Designing an antibody against UPF0102 protein B5T_03501

The starting design is an antibody Fv that meets its target, the bacterial UPF0102 protein B5T_03501, mainly through the heavy chain.

Target sequence: MLGAWRGQRAEWQALRWLREQGLRPVARNYRCRRGEVDLIMTHHDTLVFIEVRWRSRRDYGGALASVTRAKQRRLHVAARHFLAHNARWGSHPCRFDVLGLEPDGDGEVRYQWVQNAFYGDQ

Starting design: VH: QVQLVQSGAEVKKPGASVKVSCKASGYTFINHAIHWVRQAPGQGLEWVGWINIMLDVTFYAQKFRGRVTMTRDTSISTAYMELSRLRSDDTAVYYCARRLTVEGGLPFGYWGRGTLVTVSS VL: QAVLTQPPSVSGAPGQRVTISCTGSSSNVGGDSGVHWYQQLPGTAPKLLIYGNNNRASGVPDRFSGSKSGTSASLAITGLQAEDEADYYCQSYDDSSYVFVFGGGTQLTVL

Predicted starting complex, target first:
């Protein structure tokens, strides 16, 4: 129960924070047969596929290190599926970002935004 | 400076296939889609389709579906357009193009010089 | 397939103003994707002149201007010069079919 509630809260916090950074929402929780992506947003002319990670302050390697190769493959599959079914975005630059959210000792949330965290089929 | 360098002119017979290349330089190749636009002699510009380089996803104008295939080789920064089952009305200059990255639309800011494909018996 | 309508030809004397129209629909010219204009000299690739309805591309003289109202767009050329003799194309994006659409082109003759 708490994990599911934290996941939904983290996603809404990520969405709000990313909007404050100038990104505009396109889709949330996009899923297809073998893929999923937490947030799809635009940043200027770029279509951004975003993995949101709730993290402990003690996680070494940061938000990027917590995204496995299997998760990267699922993100790639979802991104390809999204473009194939939403052709309006196909001529835009694309990237994959990771946004880590971690609690601060004072009850605040600290954001670690890794832009261009990885490339599609690499 | 962004450059798109295309392969040379081709002469083909009806029923054959042609593959035109477009080598990109001056920018990060995987960050931008490549579009193909053709122009028959004395005619206007006709959009053929695009390839998203990073994700290897294509979208073609309906007229060309089933006959066109767009591919790329990221190791040499080159995009390709192959058109099969050629007809005489496929005679045209084939351009590759890239969008200018601006707010307020989807303009084509960068163009190759074009590749003339002539289909004759 | 959406096709934008342009007059086949226009002409003007040096120093005059000419306009070239581009008419589309609510899903392309009338939408949010903007209208772009290209100049093409014989045997050359198109060159971007105007993007997003009214923005001049780098290096384009200020005697070229663009505008849009509803489903129609216009390219204006003032102080017409011999070097302006070319073909001109409008282009938009159709957000209902996701295709890039060009006008049929306008041949400008400088008399």
């Amino acid at each position: 129960m708490l994990g599911a509630w934290r996941g939904q809260r983290a996603e809404w916090q990520a969405l709000r924070w990313l909007r404050e950074q100038g990104l505009r929402p396109v889709a949330r929780n996009y899923r297809c047969r073998r893929g999923e992506v937490d947030l799809i947003m635009t940043h200027h002319d770029t279509l951004v596929f975003i993995e949101v990670r709730w993290r402990s302050r003690r996680d070494y390697g940061g938000a990027l290190a917590s995204v496995t190769r299997a998760k990267q493959r699922r993100l790639h599959v979802a991104a390809r599926h999204f473009l194939a079914h939403n052709a309006r975005w196909g001529s835009h630059p694309c990237r994959f970002d990771v946004l880590g959210l971690e609690p601060d000792g004072d009850g605040e949330v600290r954001y670690q935004w890794v832009q261009n965290a990885f490339y599609g089929d690499q | 400076q962004v450059q798109l360098v295309q392969s040379g002119a081709e002469v083909k017979k009806p029923g054959a296939s042609v593959k035109v290349s477009c080598k990109a330089s001056g920018y990060t190749f995987i960050n931008h889609a490549i579009h193909w636009v053709r122009q028959a002699p004395g005619q206007g510009l006709e959009w053929v389709g695009w390839i998203n380089i990073m994700l290897d996803v294509t979208f073609y104008a309906q007229k060309f579906r089933g006959r066109v295939t767009m591919t790329r080789d990221t190791s040499i920064s080159t995009a390709y357009m192959e058109l099969s089952r050629l007809r005489s009305d496929d005679t045209a200059v084939y351009y590759c193009a890239r969008r200018l990255t601006v707010e307020g639309g989807l303009p084509f800011g960068y163009w190759g010089r074009g590749t003339l494909v002539t289909v004759s018996s | 397939q959406a096709v934008l309508t342009q007059p086949p030809s226009v002409s003007g004397a040096p120093g005059q103003r000419v306009t070239i129209s581009c008419t589309g629909s609510s899903s392309n010219v009338g939408g949010d994707s903007g209208v772009h204009w290209y100049q093409q000299l014989p045997g050359t690739a198109p060159k971007l002149l105007i993007y997003g309805n009214n923005n001049r591309a780098s290096g384009v003289p200020d005697r070229f201007s663009g505008s849009k109202s509803g489903t129609s767009a216009s390219l204006a050329i003032t102080g017409l010069q011999a070097e302006d003799e070319a073909d001109y194309y409008c282009q938009s994006y159709d957000d209902s079919s996701y295709v890039f659409v060009f006008g049929g082109g306008t041949q400008l003759t400088v008399l």

Numbering is sequential along each chain. In CDR-H2, heavy-chain Trp50, Leu55, Val57 and Phe59 lie along the target's helical stretch from Ala79 to Gly90, while heavy-chain Met54 reaches Cys94 on a target strand. In CDR-H3, heavy-chain Arg99 pairs with target Asp45, and in CDR-L3, light-chain Tyr93 and Tyr98 rest against target Arg88.

All structures and binding changes here are computed, not measured in a laboratory. Each step mutates the parent sequence, meaning the best design so far.

Problem 1. Does valine in place of heavy-chain Ala33 improve the modelled fit with the target?

Solution. No, predicted binding is about the same. Either side chain touches target Ser91. Heavy-chain Asn31 gains hydrogen bonds to target Cys94 and Asn116, but the salt bridge to target Asp45 and the heavy-chain contacts with target Ala87 disappear, so gains and losses may cancel. Alanine stays.

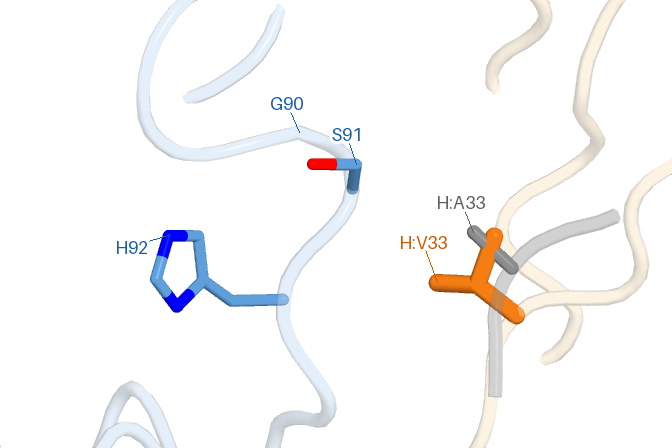
Valine in place of heavy-chain Ala33 near target Ser91, with the old side chain gray, the new one orange and target residues blue. The close-ups each come from a single predicted structure, whose polar contacts are dashed; the text goes by what most predictions agree on, which may be fewer bonds.

Problem 2. Does the variant with alanine in place of heavy-chain Leu55 and arginine in place of light-chain Phe100 weaken or strengthen the predicted association?

Solution. It weakens it greatly, and neither mutation is kept. The leucine nestles among target Ala79, Leu83, Cys94 and Phe96, while the phenylalanine grazes target Ser91. The variant cannot be placed reliably on the target. Alanine may leave that hydrophobic patch unfilled, but the new charge could also be responsible.

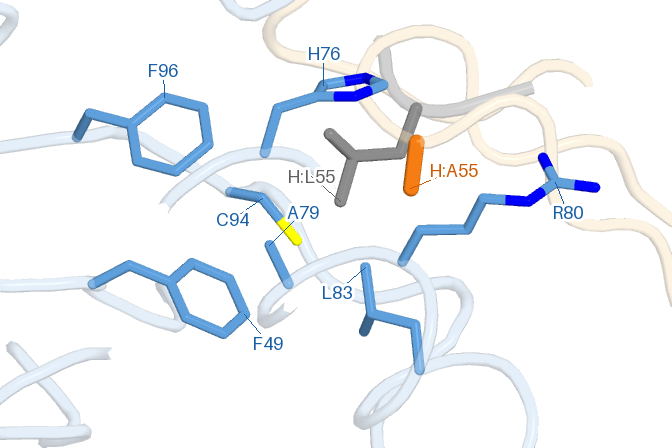
Alanine in place of heavy-chain Leu55, with target Ala79, Leu83, Cys94 and Phe96.

Problem 3. Is leucine in place of heavy-chain Asn52, together with asparagine in place of heavy-chain Glu103, deleterious to predicted binding?

Solution. Yes, severely, and the parent sequence stands. Asn52 touches target Leu83 and hydrogen-bonds to the backbone of target Gly90, whereas Glu103 only brushes target His44. No dependable binding geometry emerges for the variant. Leucine's side chain cannot form hydrogen bonds, a plausible cause that this paired change does not isolate.

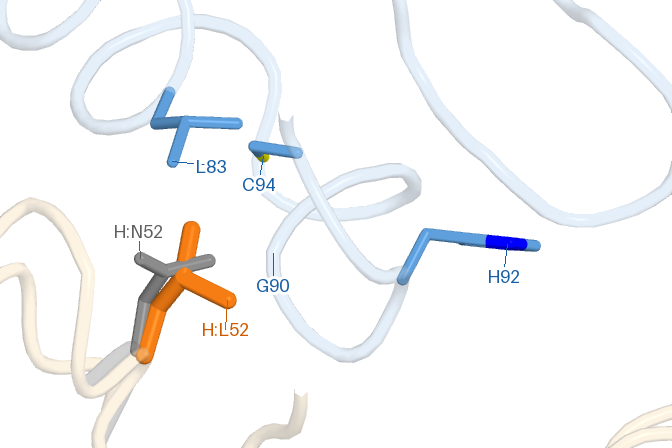
Leucine in place of heavy-chain Asn52, overlaid on the parent's pose near target Leu83 and Gly90.

Problem 4. Do leucine in place of heavy-chain Arg99 and histidine in place of light-chain Phe100 improve complementarity at the interface?

Solution. No, predicted binding worsens sharply, and both are discarded. Arg99 forms a salt bridge with target Asp45 and a hydrogen bond to the backbone of target Ser91, the residue that Phe100 skims. A leucine side chain can make neither bond, although the variant's placement is too uncertain to reveal what either new residue does.

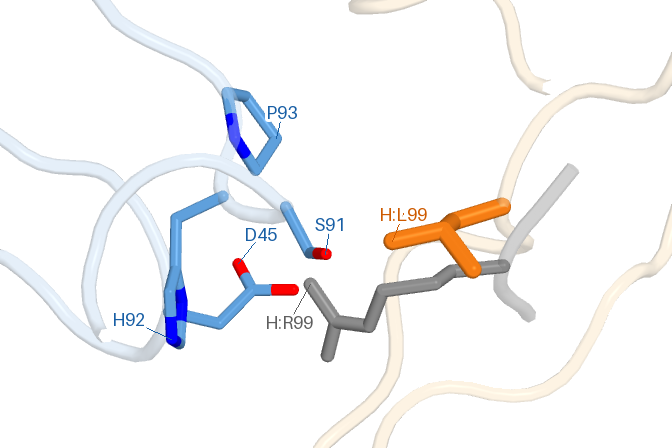
Leucine in place of heavy-chain Arg99, with target Asp45 and Ser91.

Problem 5. Does tyrosine in place of heavy-chain Leu106 weaken or strengthen the modelled association?

Solution. It strengthens it. Leucine at this CDR-H3 position hardly reaches target His92, but tyrosine both lies against it and hydrogen-bonds to it. An aromatic ring with a polar tip seems well suited to this loop histidine. Tyr106 joins the parent sequence.

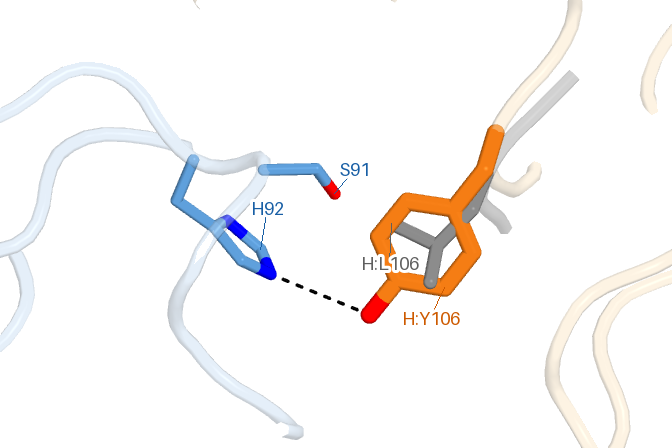
Tyrosine in place of heavy-chain Leu106, with target Ser91 and His92.

Problem 6. Is serine in place of heavy-chain Thr101 deleterious to predicted binding?

Solution. No, it is computed to be advantageous. Threonine in this part of CDR-H3 simply rests against target Asp45, whereas serine hydrogen-bonds to it. Both carry a hydroxyl, so shedding the methyl group may let it turn toward the carboxylate. Ser101 is carried forward.

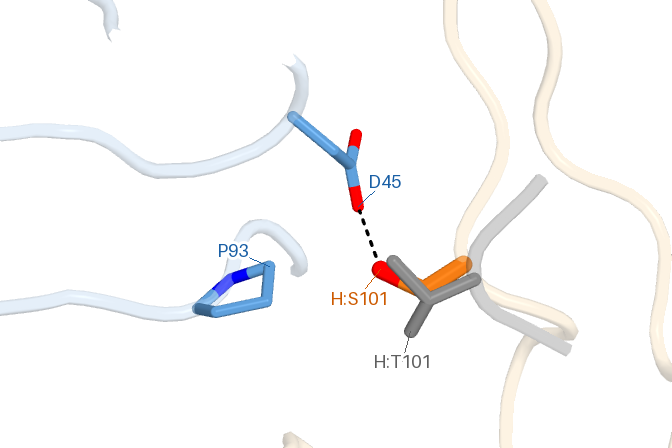
Serine in place of heavy-chain Thr101, with target Asp45 and Pro93.

Problem 7. Does methionine in place of light-chain Phe100 improve the fit with the target?

Solution. No, predicted binding worsens. This CDR-L3 position loses its faint contact with target Ser91, and heavy-chain Arg99 loses its hydrogen bond to that residue's backbone. At target Arg88, light-chain Tyr93 takes over from Tyr98, and heavy-chain Tyr106 gains a bond to the backbone. The phenyl ring may help position its neighbours, and it is retained.

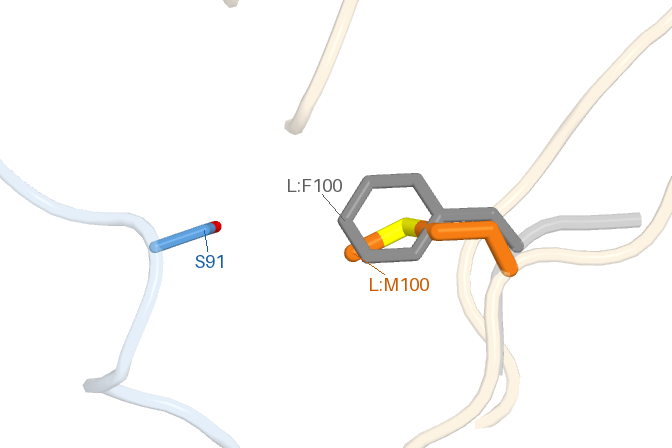
Methionine in place of light-chain Phe100, with target Ser91.

Problem 8. Does leucine in place of light-chain Phe100 weaken or strengthen the computed association?

Solution. It weakens it greatly and is dropped. Leucine makes no lasting target contact, heavy-chain Arg99 lets go of target Ser91, and heavy-chain Glu103 loses a hydrogen bond that the parent now makes to target His44. Hydrophobicity alone apparently cannot replace the ring.

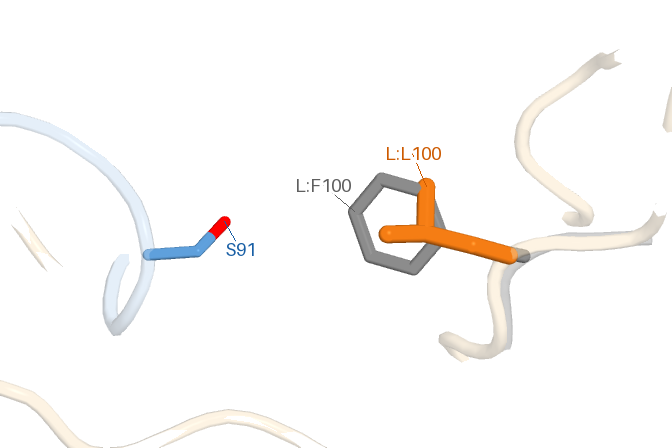
Leucine in place of light-chain Phe100, with target Ser91.

Problem 9. Is lysine in place of heavy-chain Arg99 deleterious to modelled binding?

Solution. Yes, highly deleterious, so arginine stays. Lysine keeps the charge but loses the salt bridge to target Asp45 and the hydrogen bond to target Ser91, which it scarcely reaches. Heavy-chain Tyr106 gains contact with target Asp45 but loses its bond to target His92, and heavy-chain Glu103 leaves target His44. Arginine's longer, forked side chain is probably needed to span both target loops.

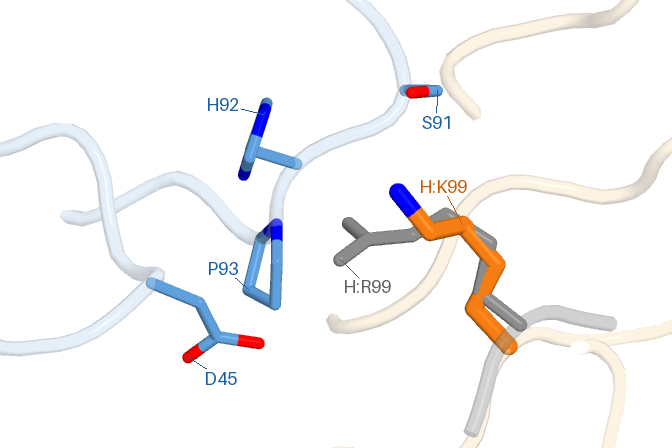
Lysine in place of heavy-chain Arg99, with target Asp45, Ser91 and His92.

Problem 10. Does glutamine in place of heavy-chain Tyr106 improve complementarity with the target?

Solution. No, predicted binding becomes much worse. Glutamine still hydrogen-bonds to target His92 but no longer lies snugly against it, and heavy-chain Glu103 parts from target His44. This suggests that the hydrogen bond is insufficient without the ring's broad surface. Tyrosine remains.

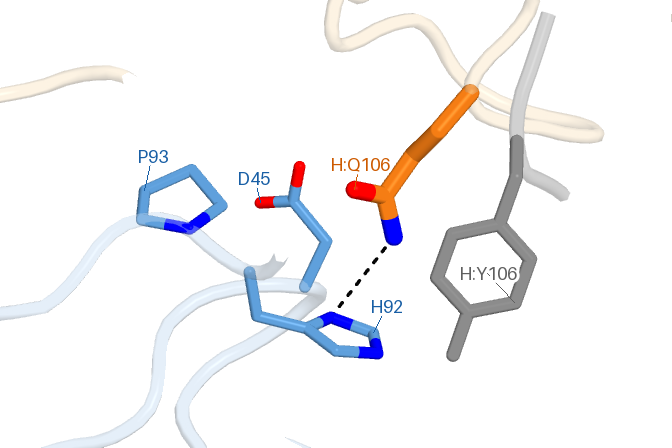
Glutamine in place of heavy-chain Tyr106 near target Asp45 and His92, with the parent overlaid on the variant's pose.

Problem 11. Does glutamine in place of heavy-chain Glu103 weaken or strengthen the predicted association?

Solution. It weakens it, and glutamate is kept in CDR-H3. Both residues touch target His44 and hydrogen-bond to it, so the contacts do not explain the difference. Because their shapes are so similar, the negative charge may be what matters.

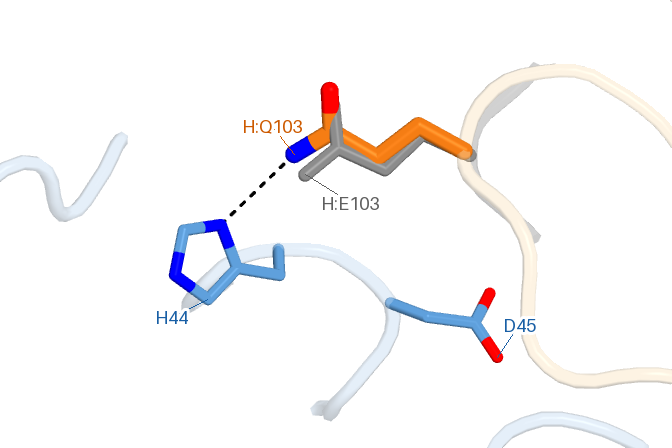
Glutamine in place of heavy-chain Glu103, with target His44 and Asp45.

Problem 12. Is histidine in place of light-chain Phe100, on its own, deleterious to computed binding?

Solution. Yes, strongly, and the parent sequence is unchanged. Histidine grazes target Ser91 as phenylalanine does, but heavy-chain Arg99 loses its hold on that serine and settles against target Asp45. Methionine, leucine and histidine all cost Arg99 the same hydrogen bond, suggesting that phenylalanine braces it. This mutation alone could also account for the decline in step 4.

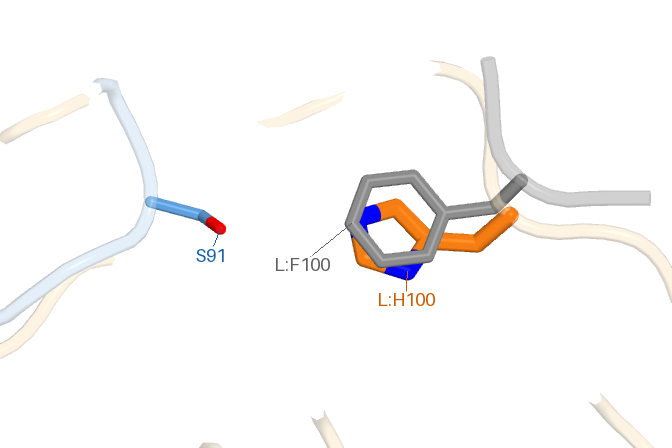
Histidine in place of light-chain Phe100, with target Ser91.

Problem 13. Do methionine in place of heavy-chain Ile34 and leucine in place of heavy-chain Met54 improve complementarity at the interface?

Solution. Yes, predicted binding improves, and both enter the parent sequence. Position 34, in CDR-H1, has no stable target contact before or after. Met54 touches target Cys94 and Phe96 in the parent, and leucine extends this to target Arg95 and Tyr119. Heavy-chain Asn31 gains hydrogen bonds to target Cys94 and Asn116, while heavy-chain Val57 leaves target Ala84 and light-chain Tyr98 leaves target Ala87. Branched leucine may fit the strand better, or Met34 may adjust its own loop, so neither earns sole credit.

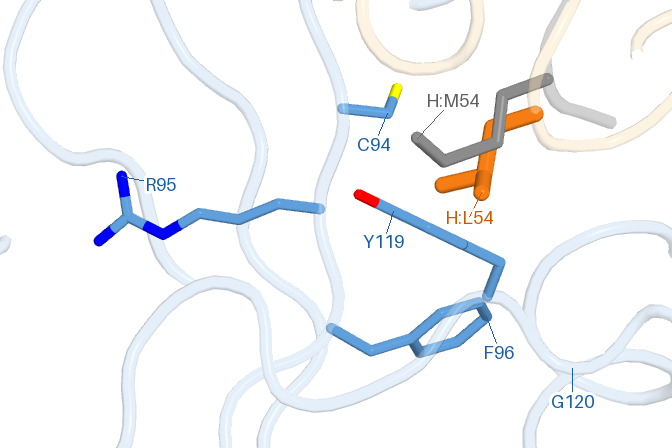
Leucine in place of heavy-chain Met54, with target Cys94, Arg95, Phe96 and Tyr119.

Problem 14. Does the variant with aspartate in place of heavy-chain Asn52 and asparagine in place of heavy-chain Asp56 weaken or strengthen the modelled association?

Solution. It weakens it greatly and is set aside. In the parent, Asn52 bonds to the backbone of target Gly90, and the backbone of Asp56 bonds to target Arg80. The variant has no trustworthy placement. Aspartate lacks asparagine's hydrogen-bond donor, and the other mutation removes a negative charge near the target arginine, so either could contribute.

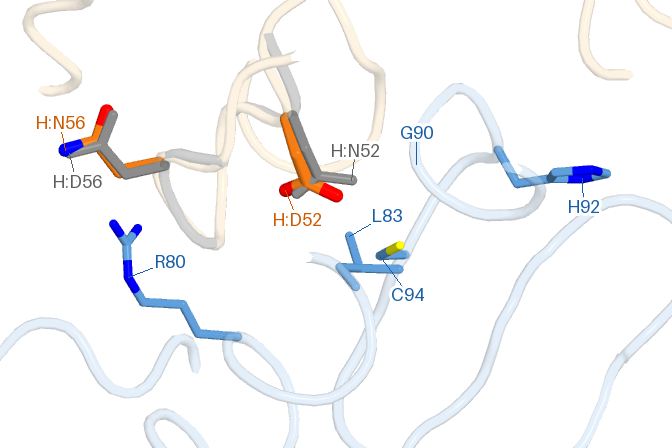
Aspartate in place of heavy-chain Asn52 and asparagine in place of heavy-chain Asp56, overlaid on the parent's pose near target Arg80, Leu83 and Gly90.

The best design carries heavy-chain Met34, Leu54, Ser101 and Tyr106. It is predicted to bind far better than the starting design, and its interface is modelled with confidence.

Final design: VH: QVQLVQSGAEVKKPGASVKVSCKASGYTFINHAMHWVRQAPGQGLEWVGWINILLDVTFYAQKFRGRVTMTRDTSISTAYMELSRLRSDDTAVYYCARRLSVEGGYPFGYWGRGTLVTVSS VL: QAVLTQPPSVSGAPGQRVTISCTGSSSNVGGDSGVHWYQQLPGTAPKLLIYGNNNRASGVPDRFSGSKSGTSASLAITGLQAEDEADYYCQSYDDSSYVFVFGGGTQLTVL

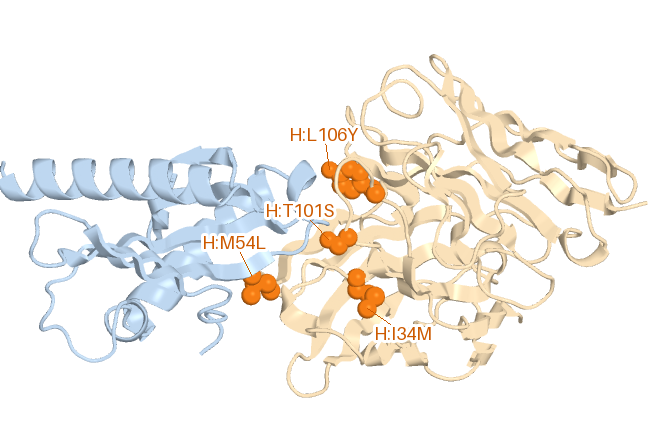
The whole final complex, with the target pale blue, the binder pale orange and side chains that differ from the start as orange spheres.

Against this target, the predictions favor hydrophobic side chains where its helix and strand meet. Leucines at heavy-chain positions 54 and 55 cover the patch around target Leu83, Cys94 and Phe96. Beside them, heavy-chain Asn31 and Asn52 hydrogen-bond to the target backbone. Support for these choices comes from contacts and paired mutations only.

At the target's loops, single mutations give firmer guidance. The predictions favor heavy-chain Arg99 bridging target Asp45 and Ser91, a small hydroxyl side chain at heavy-chain 101 for target Asp45, and tyrosine at heavy-chain 106 for target His92. They also favor heavy-chain Glu103, which in the final model bonds to target His44 and forms a salt bridge with target Arg24. They argue against substitutes that keep only part of this chemistry, such as lysine at heavy-chain 99 or glutamine at heavy-chain 103 or 106, and against replacing light-chain Phe100, which seems to matter more than its modest contact suggests.